# Side-chain changes in a minibinder against a Pseudomonas N-acetyltransferase domain-containing protein

The target is an N-acetyltransferase domain-containing protein from Pseudomonas.

Target sequence: MALPHEIEGNGLRLLRPRPEFAPLLHTALKRSYELHKEFLRWPNAEVSLIDAKESLQRSVTASNSSDPTAEKKYYIFTSELDTLVGCIGVRYLPEQECNSLGYWVNIDCAGRGYMTNALQLVLPFLKALPTVLFISERNESSKKLAVRAGFELYGTIVGNSEDARDRSHNTLIYRIESQGNR

Starting binder: MSEEEKSLNAIRAFLGLPPLDFEADAKELGVTLEEYEDFVEYMNFTDPGALFSMTEEQRAEAVLRFVERRKKQ

All structures and effects on binding described here are computed, not measured.

## Round 1: K6Q+R70Y

Problem: The reference, meaning the best design so far, is initially the starting binder. How does K6Q+R70Y compare?

Solution: K6Q+R70Y is a better predicted binder and becomes the reference. In binder helix 4, Arg70 only grazes target Trp42, whereas Tyr70 lies against target Trp42, Pro43 and Asn44 and hydrogen-bonds to Asp51. In helix 1, Gln6 keeps the lysine's contact with target Asn160 and adds a hydrogen bond. Tyrosine's ring and hydroxyl plausibly suit a partly nonpolar, partly charged patch, but either change could supply the gain.

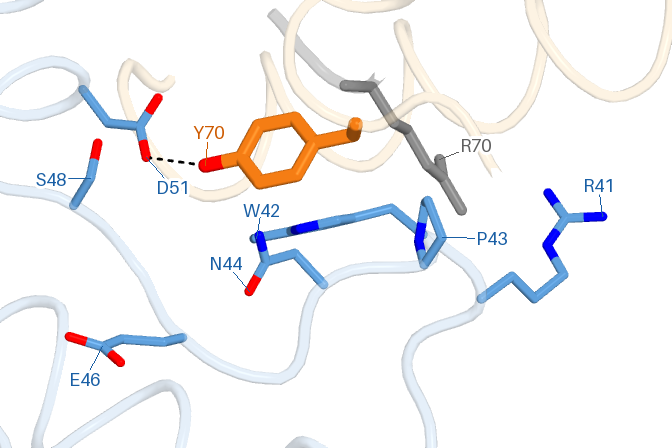
R70Y near target Trp42, Pro43 and Asp51, with the old side chain gray, the new one orange and target residues blue. Dashes in these pictures mark polar contacts in a single prediction; a bond that most other predictions lack is treated as absent in the text.

## Round 2: E4M+S7A+I11L+F45W

Problem: What does E4M+S7A+I11L+F45W do to the interface?

Solution: It ranks about the same, so the reference stays. In binder helix 3, Trp45 keeps phenylalanine's contacts with target Tyr33 and Leu40 but trades Ser32 and Trp42 for His36. In helix 1, Met4 gives up a salt bridge to target Arg41, Leu11 loses target Thr171, and Ala7 gains a backbone hydrogen bond with target Gly159. Gains and losses may cancel.

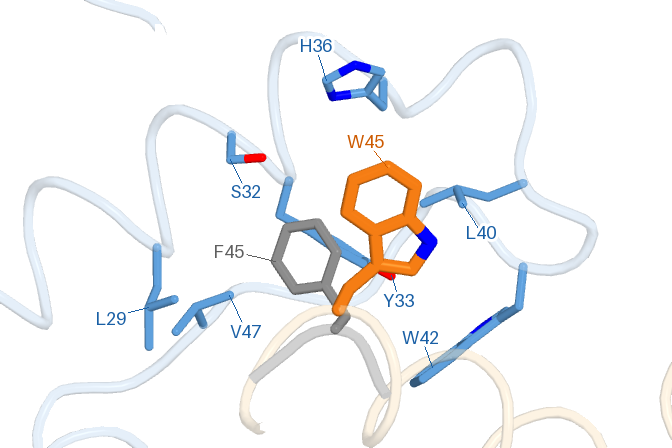
F45W among target Tyr33, His36, Leu40 and Trp42.

## Round 3: E3D

Problem: E3D shortens an acidic side chain in binder helix 1. Does it matter?

Solution: E3D is computed to be neutral and is not kept. Glu3 hydrogen-bonds to target His169, while Asp3 only brushes that residue and target Asn160, suggesting that the bond contributes little.

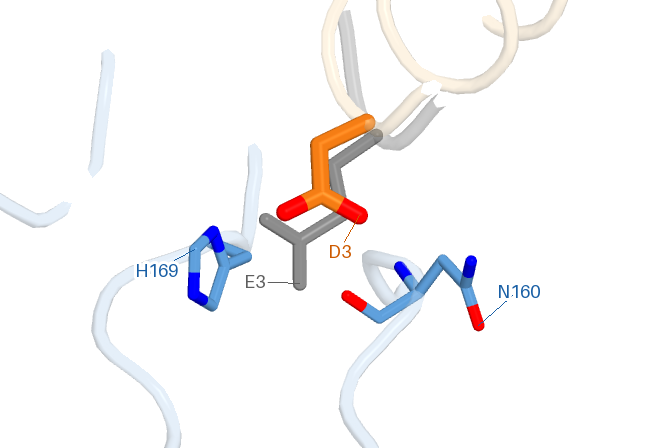
E3D beside target Asn160 and His169.

## Round 4: F45S

Problem: What happens when F45S replaces a ring with a small polar group?

Solution: F45S is predicted to destabilize the complex and is dropped. Binder Phe45 nestles among target Ser32, Tyr33, Leu40 and Trp42; Ser45 makes only a glancing contact with target Leu29. Serine probably leaves this largely hydrophobic pocket unfilled.

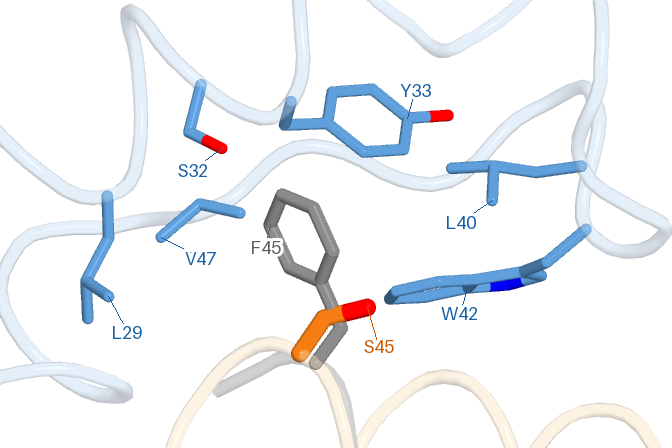
F45S with target Leu29, Tyr33, Leu40 and Trp42.

## Round 5: D47L+R69N

Problem: How does the binder fare with D47L+R69N?

Solution: It ranks far worse, and the reference stands. Asp47, in a binder loop, forms salt bridges with target Arg58 and Lys73, and Arg69 in helix 4 does so with target Asp51 and Glu54. Leu47 instead rests against target Leu29, Asp51 and Ser55, binder Asn69 finds no lasting partner, and the binder shifts. Lost charge pairing is a likely cause, though the two changes cannot be separated.

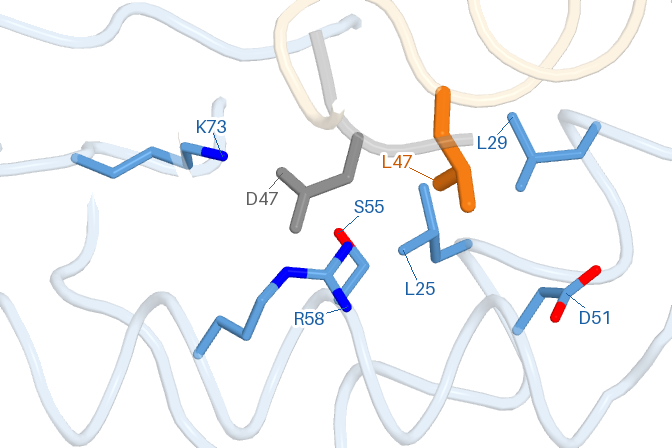
D47L near target Leu29, Ser55, Arg58 and Lys73.

## Round 6: E37D+M43A+F66M+K72R

Problem: What is the effect of E37D+M43A+F66M+K72R?

Solution: The modelled interface deteriorates, so none is kept. In binder helix 3, Asp37 replaces a salt bridge to target Arg41 with a backbone hydrogen bond, and Ala43 loses methionine's contact with target Arg58. Binder Met66 meets target Trp42 as Phe66 does, and binder position 72 stays unengaged. The binder also moves, and its Tyr42 loses a hydrogen bond to target Asp51. No single change can be blamed.

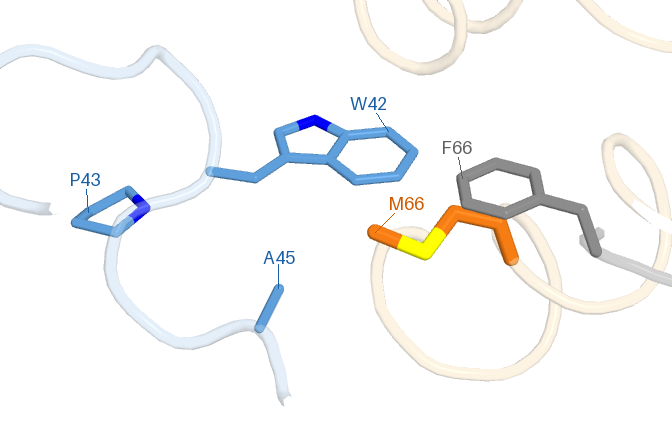
F66M beside target Trp42, Pro43 and Ala45.

## Round 7: F45Y

Problem: F45Y adds a hydroxyl to the binder's ring. What follows?

Solution: F45Y ranks level with the reference and is not adopted. Tyr45 keeps contact with target Ser32, Tyr33 and Leu40 and hydrogen-bonds to the first two, but loses target Trp42. The new bonds may only repay that loss and the cost of taking a hydroxyl out of water.

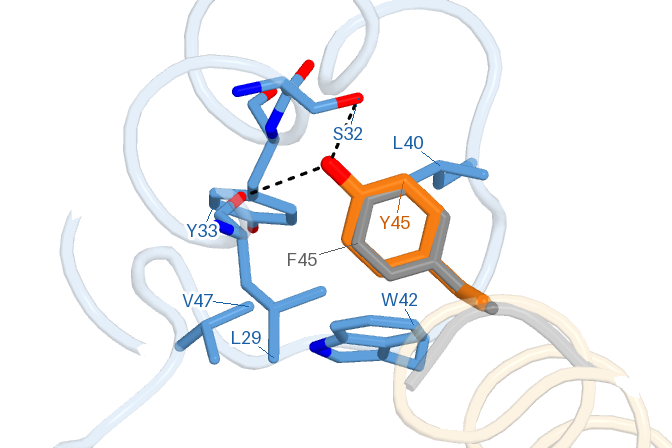
F45Y among target Ser32, Tyr33, Leu40 and Trp42.

## Round 8: I11V+D38I+D47Q+S53E

Problem: Where does I11V+D38I+D47Q+S53E rank?

Solution: It is a far poorer predicted binder and is discarded. Binder Gln47 hydrogen-bonds to target Arg58 but lacks aspartate's salt bridges. In the same loop, Glu53 loses serine's hydrogen bond to target Arg91 and, though bonded to the backbone of target Glu71, brings like charges together. Binder Val11 loses target Thr171, while Ile38 adds contact with target Arg41. The charge changes are plausible culprits, but neither is tested alone.

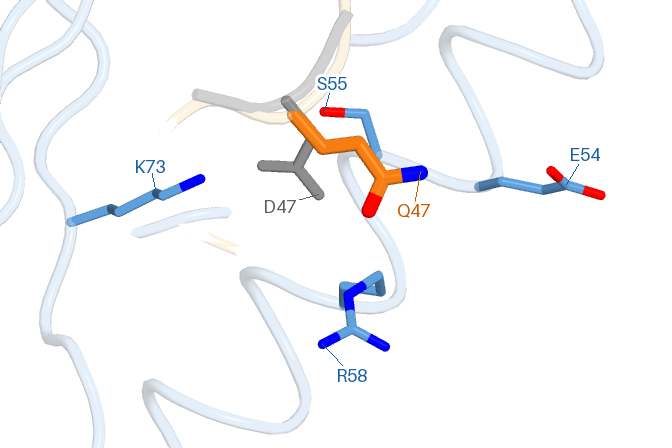
D47Q near target Ser55, Arg58 and Lys73.

## Round 9: D38N

Problem: D38N turns an acid in binder helix 3 into an amide. What results?

Solution: Predicted binding is essentially unchanged, and the reference stays. Asp38 sits against target Trp42, and Asn38 touches both that residue and target Arg41. A negative charge seems dispensable here.

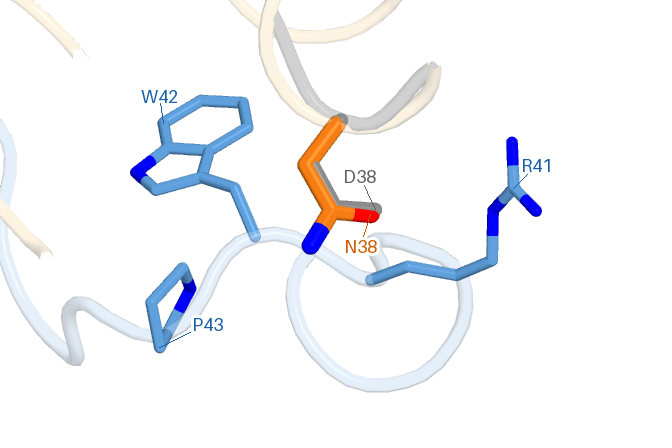
D38N beside target Arg41, Trp42 and Pro43.

## Round 10: A10L+M43R

Problem: How does the complex respond to A10L+M43R?

Solution: The pair is computed to be strongly unfavorable and is dropped. Binder Leu10 touches target Ile157, as alanine does. Binder Arg43 leaves target Arg58 for a salt bridge with target Asp51, which loses its hydrogen bond to binder Tyr70. Arginine may compete for an already engaged acid, or leucine may crowd helix 1.

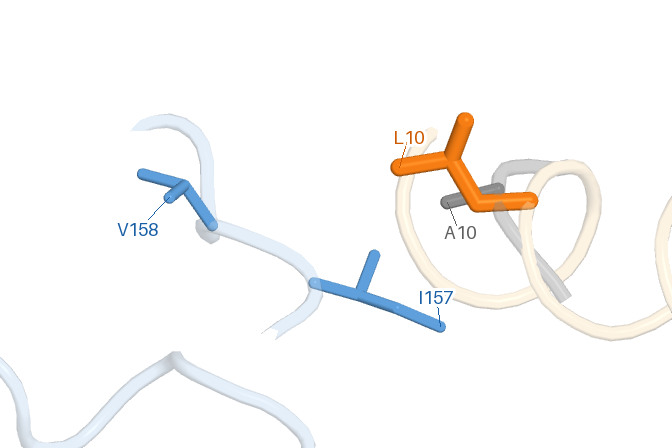
A10L beside target Ile157 and Val158.

## Round 11: L15M

Problem: What does L15M, in binder helix 1, do?

Solution: With L15M the modelled interface improves, giving a new reference. Leu15 contacts target Leu93 and Phe134; Met15 retains only Leu93 here, which binder Phe14 now also reaches. The flexible, unbranched methionine may let its neighbor settle, though the contacts do not clearly explain the gain.

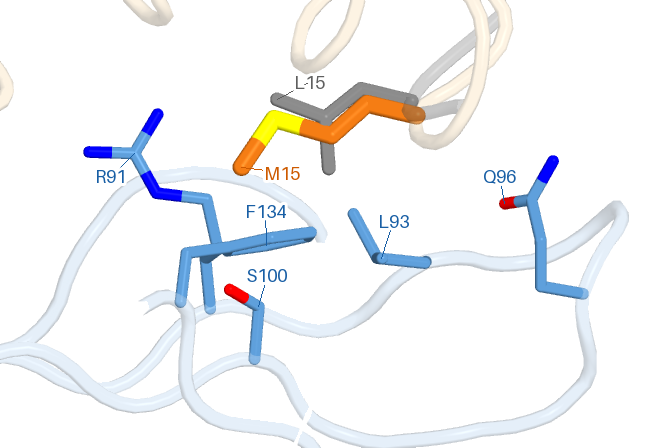
L15M near target Leu93 and Phe134.

## Round 12: E3D

Problem: With Met15 in the binder, how does E3D perform?

Solution: E3D ranks about the same and is left out. This time binder Asp3 preserves glutamate's hydrogen bond to target His169, so either acid can apparently reach it.

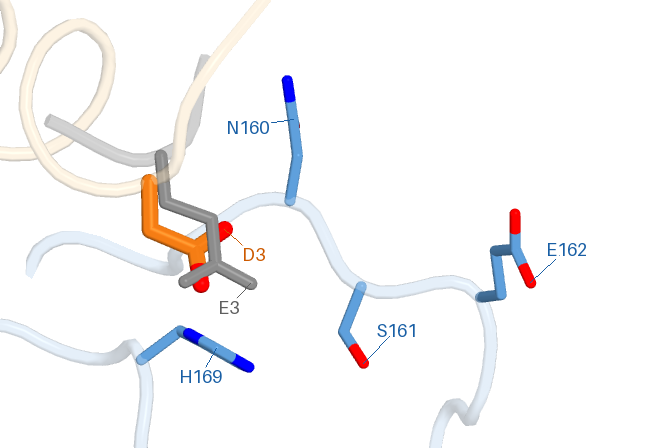
E3D with target Asn160, Ser161, Glu162 and His169.

## Round 13: A10G+Y42F+D47H+F52Y

Problem: What should be expected from A10G+Y42F+D47H+F52Y?

Solution: It is a comparable predicted binder, and the reference holds. Binder His47 replaces the salt bridges with hydrogen bonds to target Ser55, Arg58 and Lys73. Unlike leucine or glutamine, it engages both basic residues, which may explain the tolerance. Binder Phe42 stays against target Trp42 but lacks the hydroxyl that bonds to target Asp51. Binder Gly10 and Tyr52 have only faint contact with target Ile157 and Arg91, respectively.

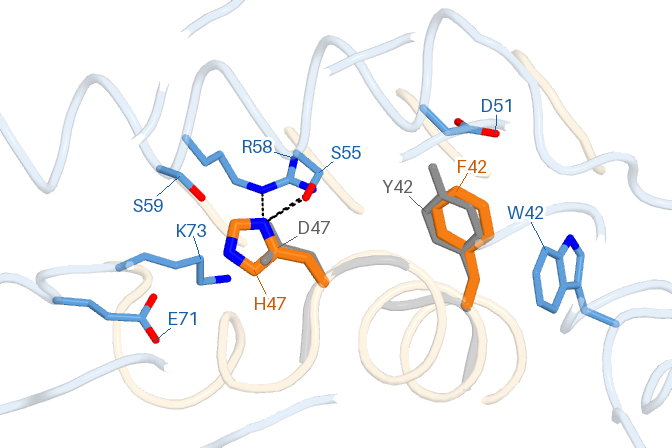
D47H and Y42F with target Trp42, Asp51, Ser55, Arg58 and Lys73.

## Round 14: A10G+M43I+T46I+G49W

Problem: How does A10G+M43I+T46I+G49W compare with the reference?

Solution: It is predicted to stabilize the complex, and all four changes are carried forward. In the binder loop, Gly49 offers a backbone hydrogen bond to target Arg91, whereas Trp49 lies against target Gly102 and Phe134. In helix 3, Ile46 trades a backbone hydrogen bond to target Ser55 for contact with target Leu29 and Asp51. Binder Gly10 and Ile43 merely skim target Ile157 and Arg58. Added nonpolar burial at positions 46 and 49 is a reasonable explanation, although neither change is isolated.

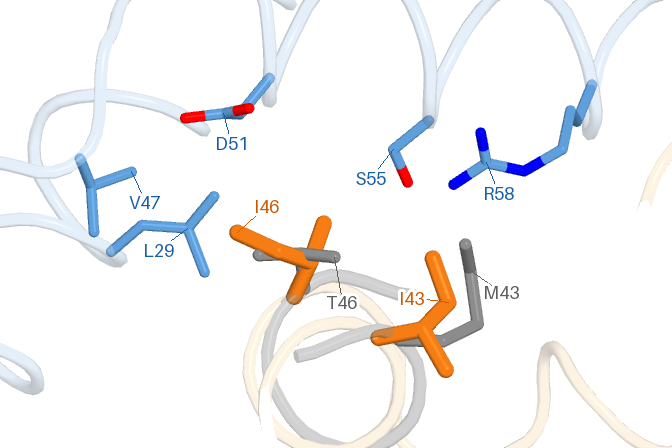
T46I and M43I near target Leu29, Asp51, Ser55 and Arg58.

## Round 15: I11Y+F45N+W49R+R69K

Problem: What comes of I11Y+F45N+W49R+R69K?

Solution: It ranks far worse and is discarded. The binder cannot be placed reliably, so its new contacts are unknown. In the reference, Ile11 and Trp49 meet target Phe134, Phe45 fills the pocket by target Tyr33, and Arg69 pairs with target Asp51 and Glu54. Disturbing them together probably removes too much support.

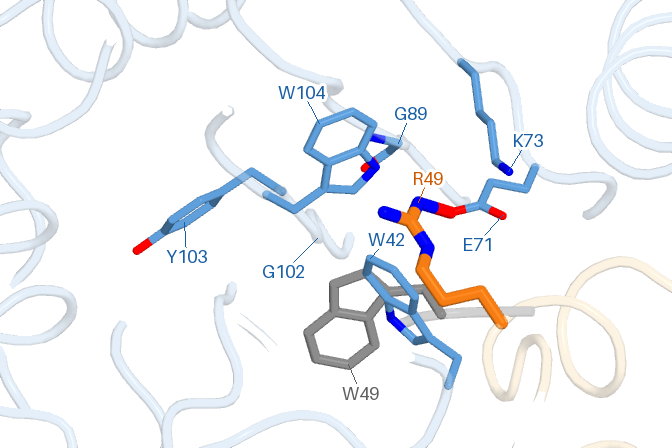
W49R with target Lys73, Gly102, Tyr103 and Trp104.

## Round 16: E3D+E56S

Problem: Does E3D+E56S alter the ranking?

Solution: The pair is computed to be neutral and is not retained. Binder Asp3 touches target His169 without glutamate's hydrogen bond, and position 56 in binder helix 4 has no persistent target partner with either side chain.

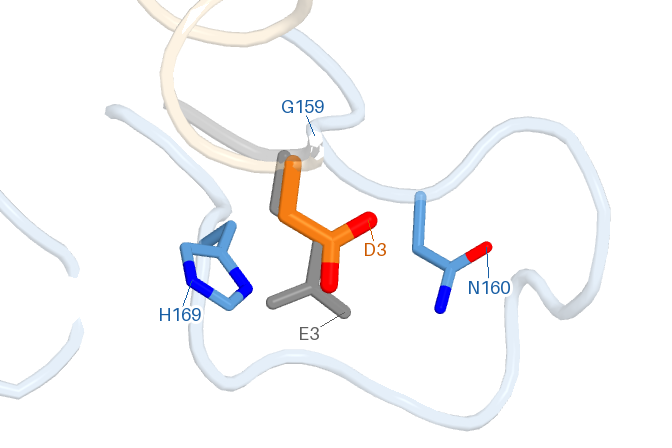
E3D near target Gly159, Asn160 and His169.

## Round 17: K27E

Problem: K27E reverses a charge in binder helix 2. What is the result?

Solution: K27E ranks alongside the reference, which stays. Neither side chain holds a contact with the target, which probably explains the indifference.

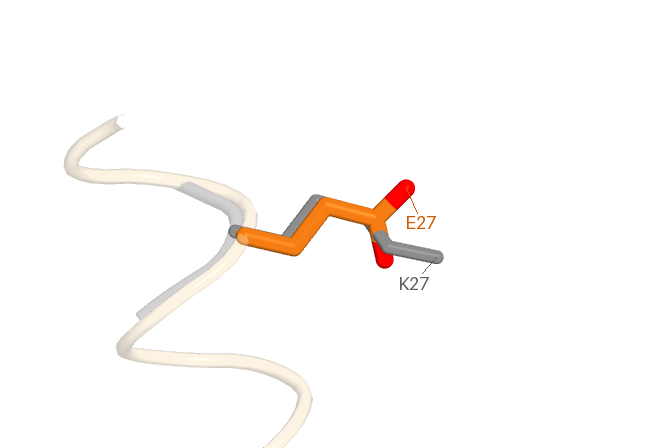
K27E, with no target residue near enough to draw.

## What this target wants from a binder

The best design overall carries K6Q+A10G+L15M+M43I+T46I+G49W+R70Y. It is a far better predicted binder than the start, with a confidently modelled interface.

Final binder: MSEEEQSLNGIRAFMGLPPLDFEADAKELGVTLEEYEDFVEYINFIDPWALFSMTEEQRAEAVLRFVERYKKQ

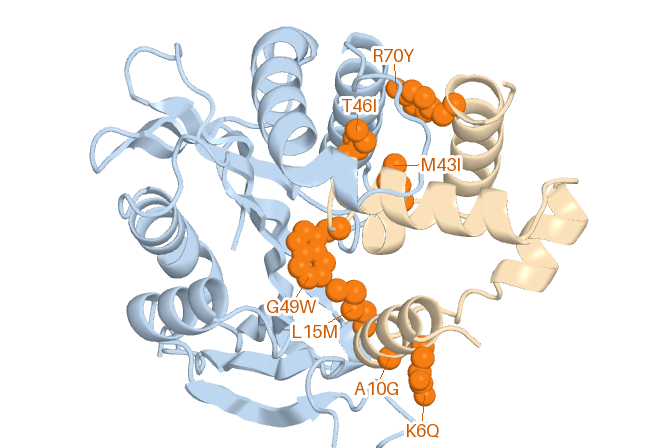
The final complex, with the target pale blue, the binder pale orange and side chains that differ from the start as orange spheres.

The predictions favor an aromatic ring at binder position 45, against target Tyr33 and Leu40. Phenylalanine and tyrosine serve about equally, and tryptophan is tolerated in combination. They also favor nonpolar cover for target Leu93 and Phe134, supplied by binder Ile11, Phe14, Met15 and Trp49, along with Ile46 against target Leu29 and Tyr70 spanning target Trp42 and Asp51. Of the retained changes, only L15M is shown to help on its own.

Around these contacts, the predictions favor a residue at binder position 47 that can bond to target Lys73, as aspartate and histidine do. The final design also sets binder Arg65 and Arg69 against the target's acidic Asp51 and Glu54 patch, and binder Glu41 against target Arg41. Binder positions 3, 27 and 56 tolerate the changes tried.

The clearest thing to avoid is a small polar residue at binder position 45. With less certainty, because the changes come in groups, the predictions also disfavor leucine or glutamine at 47, replacing Arg69, arginine at 43, and an acid beside target Glu71.